Designing a minibinder against FliT

A tryptophan sits at one end of a long, largely helical site on FliT, a protein from Nitrosomonas. The starting minibinder lays two helices along this site. However plausible they seem, all structures and binding effects here are computed, not measured.

Target sequence: MNEAQILATYKAILATTRQMLVAVEKNEWDTVNKLGQQCKQLTDTLTAHPIRQVLSKEAQKEKVALIQQIFACDAKIRAITEPGITRLHHYLSSVHKAIE

Starting binder: LKELLKELKKLLKKFRKYARENREKLDELKELIEALDNPELRKQLAQIRQIYKITYEIIETFIKQAKAEIAALEEEEEEEEEEEEEEE

Computed backbone of the complex, before any changes:
């Protein structure tokens, strides 16, 4: 992969992650799973070329910014999903205490 | 060169932290899924766990890429130092 293809791949991952956020907000879980599989396929493309010469300084800065945006989007997705996980933990703890 | 190495090493530390956090959530979700009797809740949690699994795999890929970039930059630095020593 050349420098332009690497950056295009990160941009596609970001776009897909943003689509996942929208789907999570709408509770469209089948769509979330499809978009997640697309993210994995895009990420696997990067894995197929794990050793590459150093990107230009400009390209490296753009890559870092894209990764930061991907993680920021992931944090928003987690903010939606984690409260439900916490409530289930509390529910199971309550059931356990009632059985005792 | 040194600035780029420093930024990549900072990113690698962030990636490892995120990977650890995702791994913990994967284990937490697995335990919840196994503890629940409700098939509908199990299905919903499995879908959420898949998100965390995909994120973990993405983070691991970013870790591999950062390690490869650091190794390549360190190899280039060694080659430059060897060439300077041979140019007397």
């Amino acid at each position: 992969m050349n420098e332009a293809q690497i950056l295009a791949t990160y941009k596609a991952i970001l776009a897909t992650t943003r689509q996942m956020l929208v789907a999570v907000e709408k509770n469209e879980w089948d769509t979330v799973n499809k978009l997640g599989q697309q993210c994995k396929q895009l990420t696997d493309t990067l894995t197929a070329h794990p050793i590459r010469q150093v990107l230009s300084k400009e390209a490296q800065k753009e890559k870092v910014a894209l990764i930061q945006q991907i993680f920021a989007c992931d944090a928003k997705i987690r903010a939606i999903t984690e409260p439900g996980i916490t409530r289930l933990h509390h529910y199971l703890s309550s059931v356990h205490k009632a059985i005792e | 060169l040194k600035e780029l190495l420093k930024e990549l090493k900072k990113l690698l530390k962030k990636f490892r932290k995120y990977a650890r956090e995702n791994r913990e959530k994967l284990d937490e979700l697995k335990e919840l899924i196994e503890a629940l009797d409700n098939p509908e809740l199990r299905k919903q949690l499995a879908q959420i766990r898949q998100i965390y699994k995909i994120t973990y795999e993405i983070i691991e890929t970013f870790i591999k890429q950062a390690k490869a970039e650091i190794a390549a930059l360190e190899e280039e630095e060694e080659e430059e130092e060897e060439e300077e020593e041979e140019e007397e």

Each candidate is made from, and compared with, the best design so far, called the template. Mutated residues always belong to the binder, and the partners they touch belong to the target.

1. Would Glu3Arg, Leu4Ala, Leu36Lys and Glu69His be a step backward? Glu3 has no steady partner, Leu4 touches Gln60, Leu36 touches Leu92, and Glu69 forms a salt bridge with Lys63. Yes, predicted binding worsens. Ala4 loses its contact, and His69 hydrogen-bonds to Gln60 instead of pairing with Lys63. Losing that charge pair may contribute.

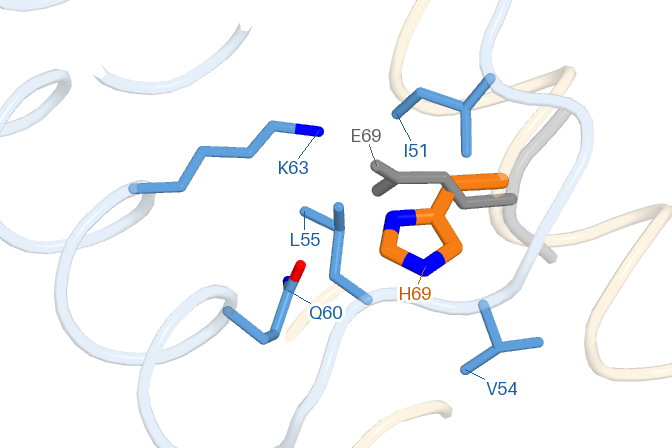
Glu69His near target Gln60 and Lys63, with the old side chain gray, the new one orange and target residues blue. The close-ups each come from a single predicted structure, whose polar contacts are dashed; the discussion ignores those that don't recur across predictions.

2. Do Leu32Arg and Phe62Asn make a weaker binder? Leu32 rests against His89 and Leu92, and Phe62 against Tyr10, Ile67 and Phe71. Yes, weaker in the prediction. Arg32 keeps only Leu92, Asn62 keeps only Phe71, and the binder shifts. Polar side chains probably suit these greasy patches poorly.

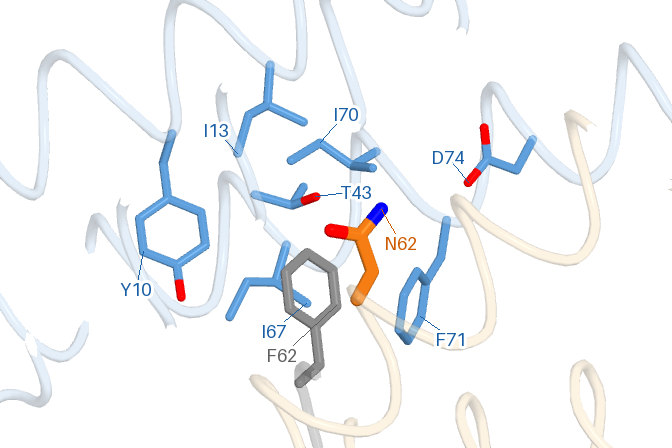
Phe62Asn near target Tyr10, Ile67 and Phe71.

3. How do Leu29Glu, Glu57Ala, Glu69Ser and Leu73Gly affect recognition? The old residues touch Ile85, Lys40, Lys63 and, faintly, Val54, respectively. Predicted recognition suffers. The binder cannot be placed reliably, so its contacts are unknown. A charge facing Ile85 or the missing acid at 69 could be responsible.

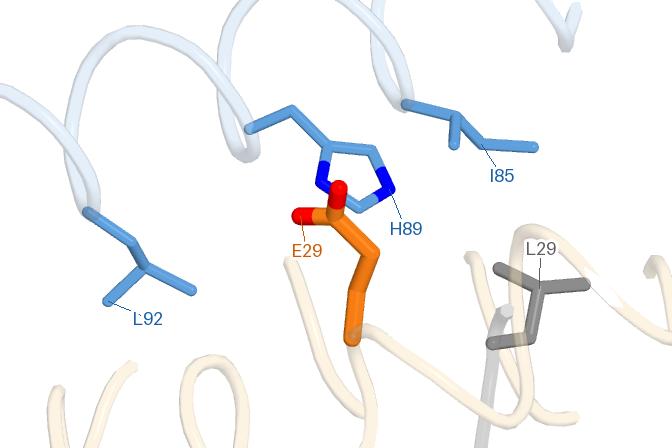
Leu29Glu, overlaid on the template's pose, near target Ile85, His89 and Leu92.

4. Do Asn22Lys and Glu69Asp reduce binding? Asn22, on the first helix, hydrogen-bonds to Arg78, while Glu69, on the second, pairs with Lys63. No, they increase predicted binding, and this candidate becomes the template. Asp69 keeps the salt bridge, and Lys22 forms another with Asp74, which may outweigh its closeness to the positive Arg78.

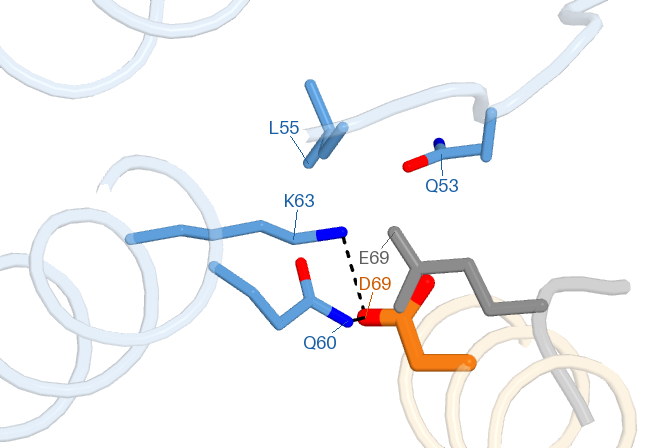
Glu69Asp near target Gln60 and Lys63.

5. Would Leu1Tyr, Glu7Lys, Leu8Glu and Leu29Val set the binder back? Leu1 touches Lys57, Glu7 grazes Val64, Leu8 lies against Val64, and Leu29 against Ile85. Yes, modelled binding worsens. Tyr1 and Lys7 touch little, while Val29 still meets Ile85. Glu8 gains a hydrogen bond to Gln60 but puts a charge against nonpolar Val64, a possible cost.

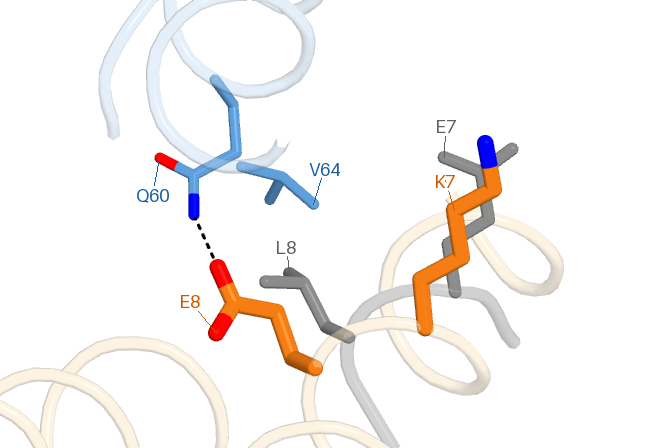
Leu8Glu and Glu7Lys near target Gln60 and Val64.

6. Do Phe15Tyr, Gln47Asn, Ile58Asn and Gln65Met weaken the binder? Phe15 covers Ile67 and Phe71, Gln47 hydrogen-bonds to Asp30, Ile58 touches Cys39, Lys40 and Thr43, and Gln65 skims Leu46 and its surroundings. No, predicted binding is about unchanged, so the template stays. Tyr15 keeps both partners, Asn47 meets Trp29, Asn58 retains only Thr43, and Met65 settles against Leu46. Gains and losses may cancel.

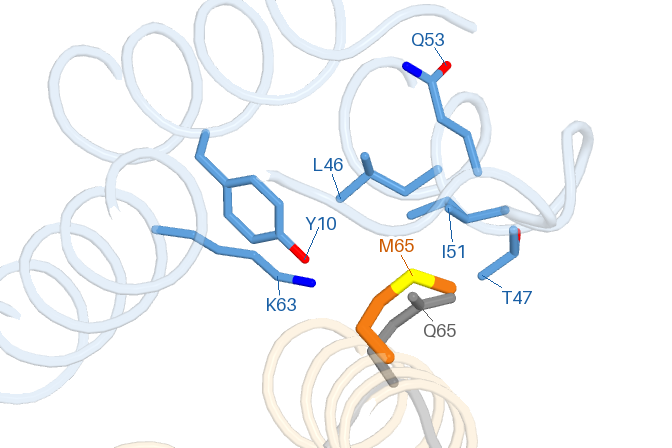
Gln65Met near target Tyr10, Leu46, Thr47 and Lys63.

7. What do Phe15Tyr and Ile58Leu do to recognition? Again, Phe15 covers Ile67 and Phe71, and Ile58 touches Cys39, Lys40 and Thr43. Predicted recognition improves, and both mutations are carried forward. Tyr15 preserves the ring's contacts, while Leu58 keeps Thr43 and reaches Ile13. Leucine's different branching may fit this nonpolar spot better, though neither mutation is tested alone.

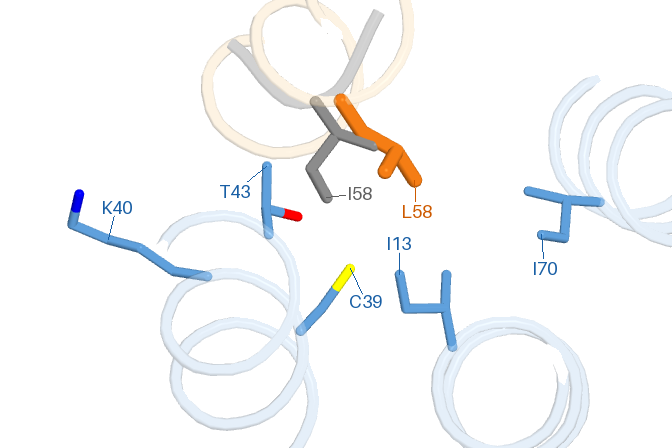
Ile58Leu near target Ile13, Cys39, Lys40 and Thr43.

8. Do Glu21Lys, Ile54Phe, Glu57Arg and Glu76Lys reduce binding? Glu21 pairs with Arg78, Ile54 touches Gly36, Cys39 and Lys40, Glu57 brushes Lys40 and Thr43, and Glu76 has no steady partner. No, computed binding holds, and the template is retained. Lys21 loses the salt bridge, Phe54 keeps only Gly36, and Arg57 and Lys76 make glancing contact. These positions seem tolerant.

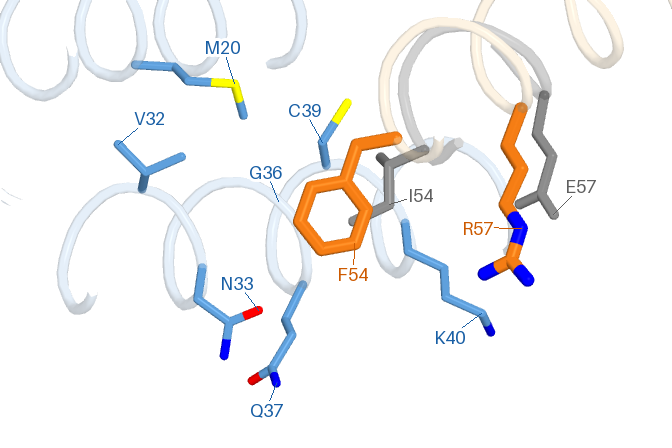
Ile54Phe and Glu57Arg near target Gly36, Cys39 and Lys40.

9. Would Tyr18Arg, Lys25Met, Leu41Thr and Gln65Asp be a step backward? Tyr18 hydrogen-bonds to Asp74 and the Ala75 backbone, Lys25 touches Glu82, Leu41 touches Leu88, and Gln65 hydrogen-bonds to Tyr10. No, the prediction is more like standing still, and nothing is kept. Arg18 loses those bonds and nears the like-charged Arg78, and Thr41 loosens from Leu88. Met25 adds Ile85 and Asp65 pairs with Lys63, perhaps compensating.

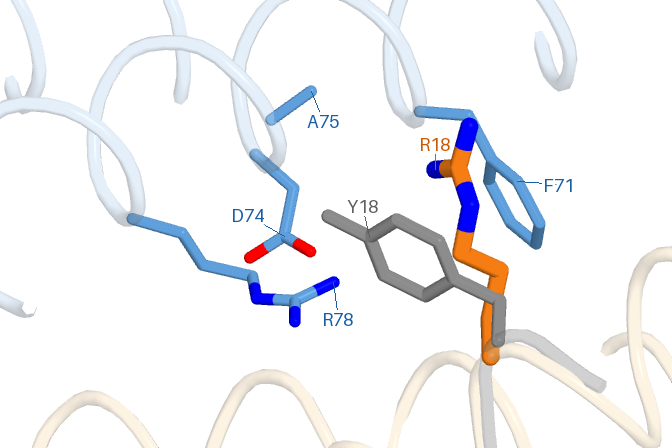
Tyr18Arg near target Asp74, Ala75 and Arg78.

10. Do Ile51Leu and Ala72Asn make a weaker binder? The binder's Ile51 touches Met20 and Val32, and Ala72 grazes Val54. No, a stronger one by prediction, giving a new template. Leu51 adds Trp29 to its partners, while Asn72 just brushes the target's Ile51. Packing against the tryptophan may help, but the credit cannot be divided.

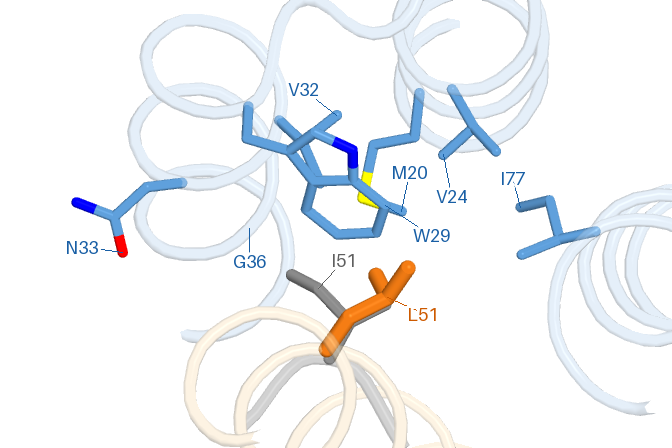
Ile51Leu near target Met20, Trp29 and Val32.

11. How does recognition respond to Lys25Arg, Leu32Asn, Leu41Lys and Phe62Trp? Lys25 touches Glu82, and Leu41 touches Leu88. Leu32 spans Ile85, Leu88, His89 and Leu92, while Phe62 spans Tyr10, Ile67, Ile70 and Phe71. Modelled recognition suffers. Although Arg25 forms a salt bridge with Glu82, Asn32 keeps only Leu92 and Trp62 only Ile67. Asparagine is probably too polar for its patch, and tryptophan too bulky.

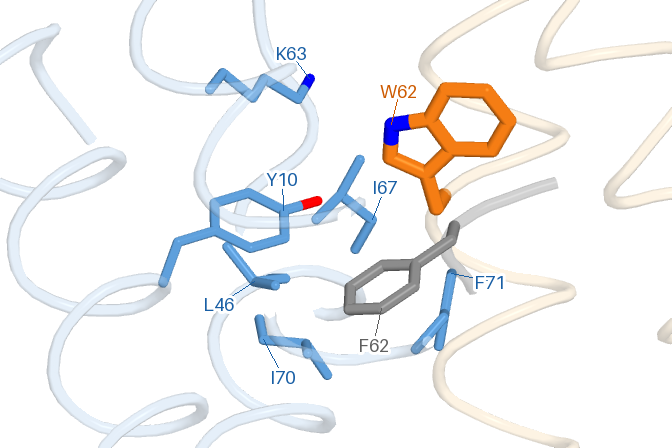
Phe62Trp near target Tyr10, Ile67, Ile70 and Phe71.

12. Do Leu11Asn, Leu29Ile, Phe62Ile and Gln65Asp reduce binding? Leu11 touches Gln68, Leu29 touches Ile85, Phe62 sits among Tyr10, Ile67, Ile70 and Phe71, and Gln65 hydrogen-bonds to Tyr10. No, they increase expected binding and all enter the template. Asn11 makes little contact, Ile29 keeps Ile85, and Ile62 retains Tyr10, Ile67 and Phe71. Asp65 both bonds to Tyr10 and pairs with Lys63. Compact packing beside that charge pair may explain the gain.

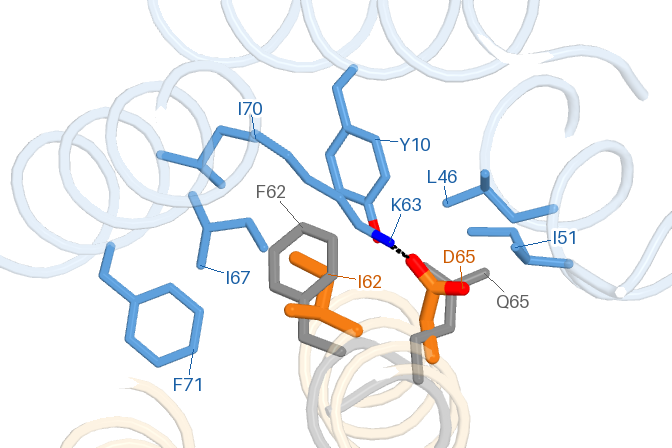
Phe62Ile and Gln65Asp near target Tyr10, Lys63, Ile67 and Phe71.

13. Would Asn11Leu, Ile29Phe, Asp69Gln and Glu76Ile set the binder back? Asn11 skims Val64 and Gln68, Ile29 touches Ile85, Asp69 bonds to Gln60 and pairs with Lys63, and Glu76 grazes Val54. Yes, predicted binding worsens. Leu11, Phe29 and Ile76 rest against Val64, Ile85 and Val54, but Gln69 loses both polar links. Removing this acid again looks costly.

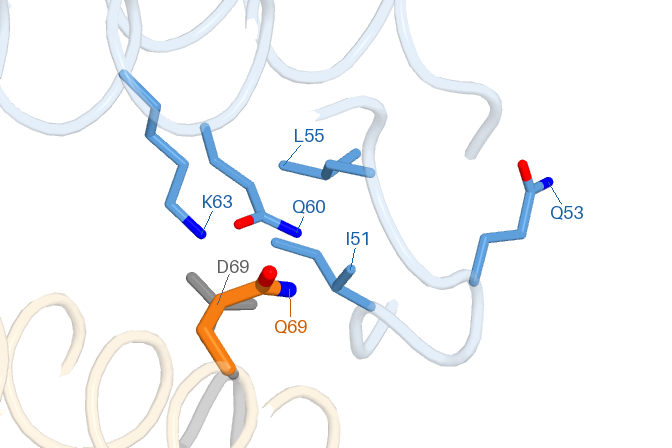
Asp69Gln near target Gln60 and Lys63.

14. Do Tyr18Arg and Ile54Phe weaken the binder? Tyr18 lies against Phe71 and Arg78 and hydrogen-bonds to Asp74 and Ala75, while Ile54 touches Gly36 and Cys39. No, modelled binding is about unchanged, so the template stands. Arg18 touches Phe71 and bonds to its backbone, perhaps offsetting repulsion from Arg78. Phe54 trades Cys39 for Gln37.

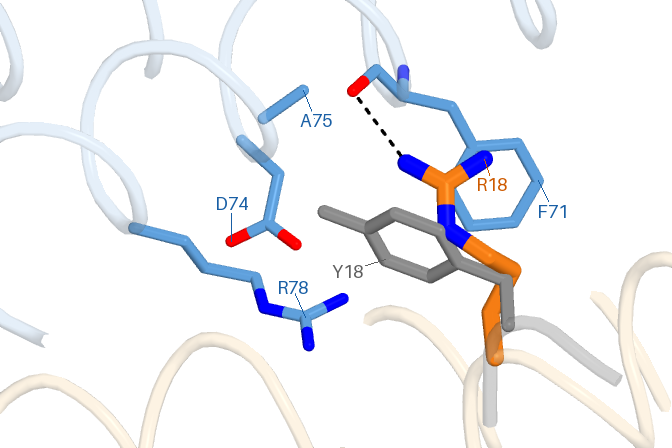
Tyr18Arg near target Phe71, Asp74, Ala75 and Arg78.

15. What effect do Leu32Met and Ile59Phe have on recognition? Leu32 spans Ile85, Leu88, His89 and Leu92, and Ile59 touches Phe71. Predicted recognition looks essentially the same, and neither is adopted. Met32 keeps all those partners, and Phe59 adds Asp74. Both remain hydrophobic, which likely preserves the fit.

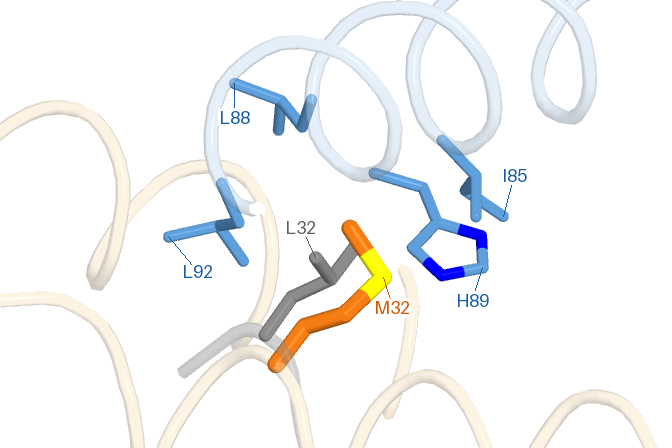
Leu32Met near target Ile85, Leu88, His89 and Leu92.

16. Do Tyr18Lys and Glu28Leu reduce binding? Tyr18 still meets Phe71, Asp74, Ala75 and Arg78, and Glu28 touches His89. No, computed binding holds, leaving the template in place. Lys18 keeps Phe71 but loses the hydrogen bonds, while Leu28 adds Ile85. The tyrosine's bonds appear dispensable.

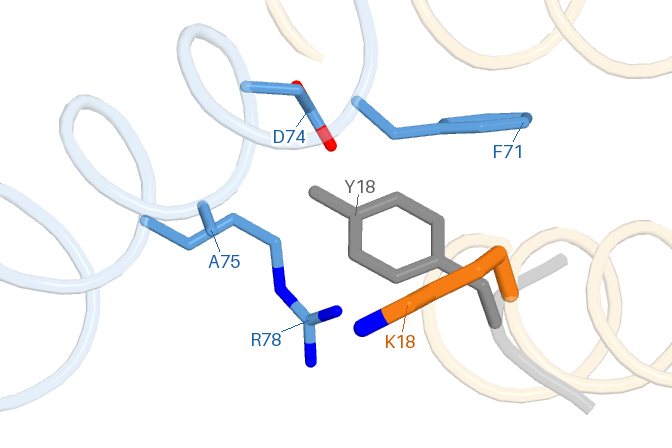
Tyr18Lys near target Phe71, Asp74 and Arg78.

17. Would Leu51Asn and Glu57Ser be a step backward? Leu51 rests on Trp29 and Val32, and Glu57 pairs with Lys40. No, the prediction stands about still, and so does the template. Asn51 keeps both partners, suggesting that contact here need not be hydrophobic. Ser57 gives up the salt bridge without evident cost.

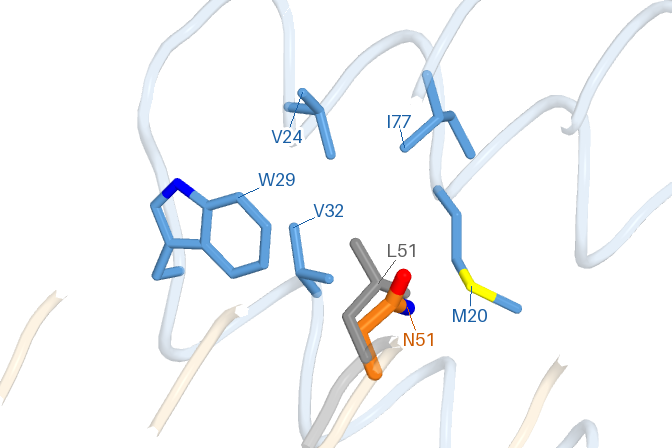
Leu51Asn near target Met20, Trp29 and Val32.

18. Do Glu28Leu and Ile54Ser make a weaker binder? Glu28 touches His89, and Ile54 touches Gly36 and Cys39. No, predicted binding is about unchanged, and neither is kept. Leu28 again adds Ile85, while Ser54 only brushes Gly36. Position 54 seems to accept small and large side chains alike.

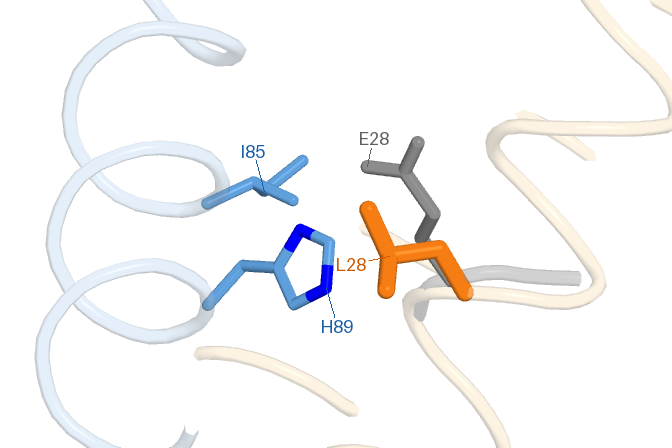
Glu28Leu near target Ile85 and His89.

The best design overall is candidate 12, which is predicted to bind far better than the start, with a confidently modelled interface. It carries Leu11Asn, Phe15Tyr, Asn22Lys, Leu29Ile, Ile51Leu, Ile58Leu, Phe62Ile, Gln65Asp, Glu69Asp and Ala72Asn.

Final binder: LKELLKELKKNLKKYRKYAREKREKLDEIKELIEALDNPELRKQLAQIRQLYKITYELIETIIKDAKADIANLEEEEEEEEEEEEEEE

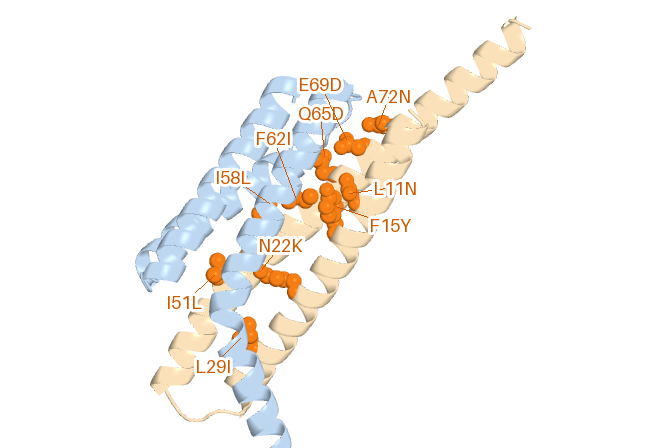
The final complex, with the target pale blue, the binder pale orange and side chains that differ from the start as orange spheres.

What does FliT want from a binder? The predictions favor hydrophobic cover in two places. Around target Tyr10, Ile67 and Phe71, they favor a ring at binder position 15 and a compact isoleucine at 62, with leucine at 58 reaching target Ile13. Along target Ile85 to Leu92, they favor isoleucine at 29 and leucine or methionine at 32. They also favor acids at 65 and 69 facing target Lys63, and lysine at 22 facing target Asp74.

Binder positions 18, 28, 54 and 57 look permissive, and 51, beside target Trp29, accepts leucine or asparagine. The predictions argue against polar residues at 32, asparagine or tryptophan at 62, glutamate at 29 and losing the acid at 69. Because every candidate combines mutations, each of these preferences remains an inference.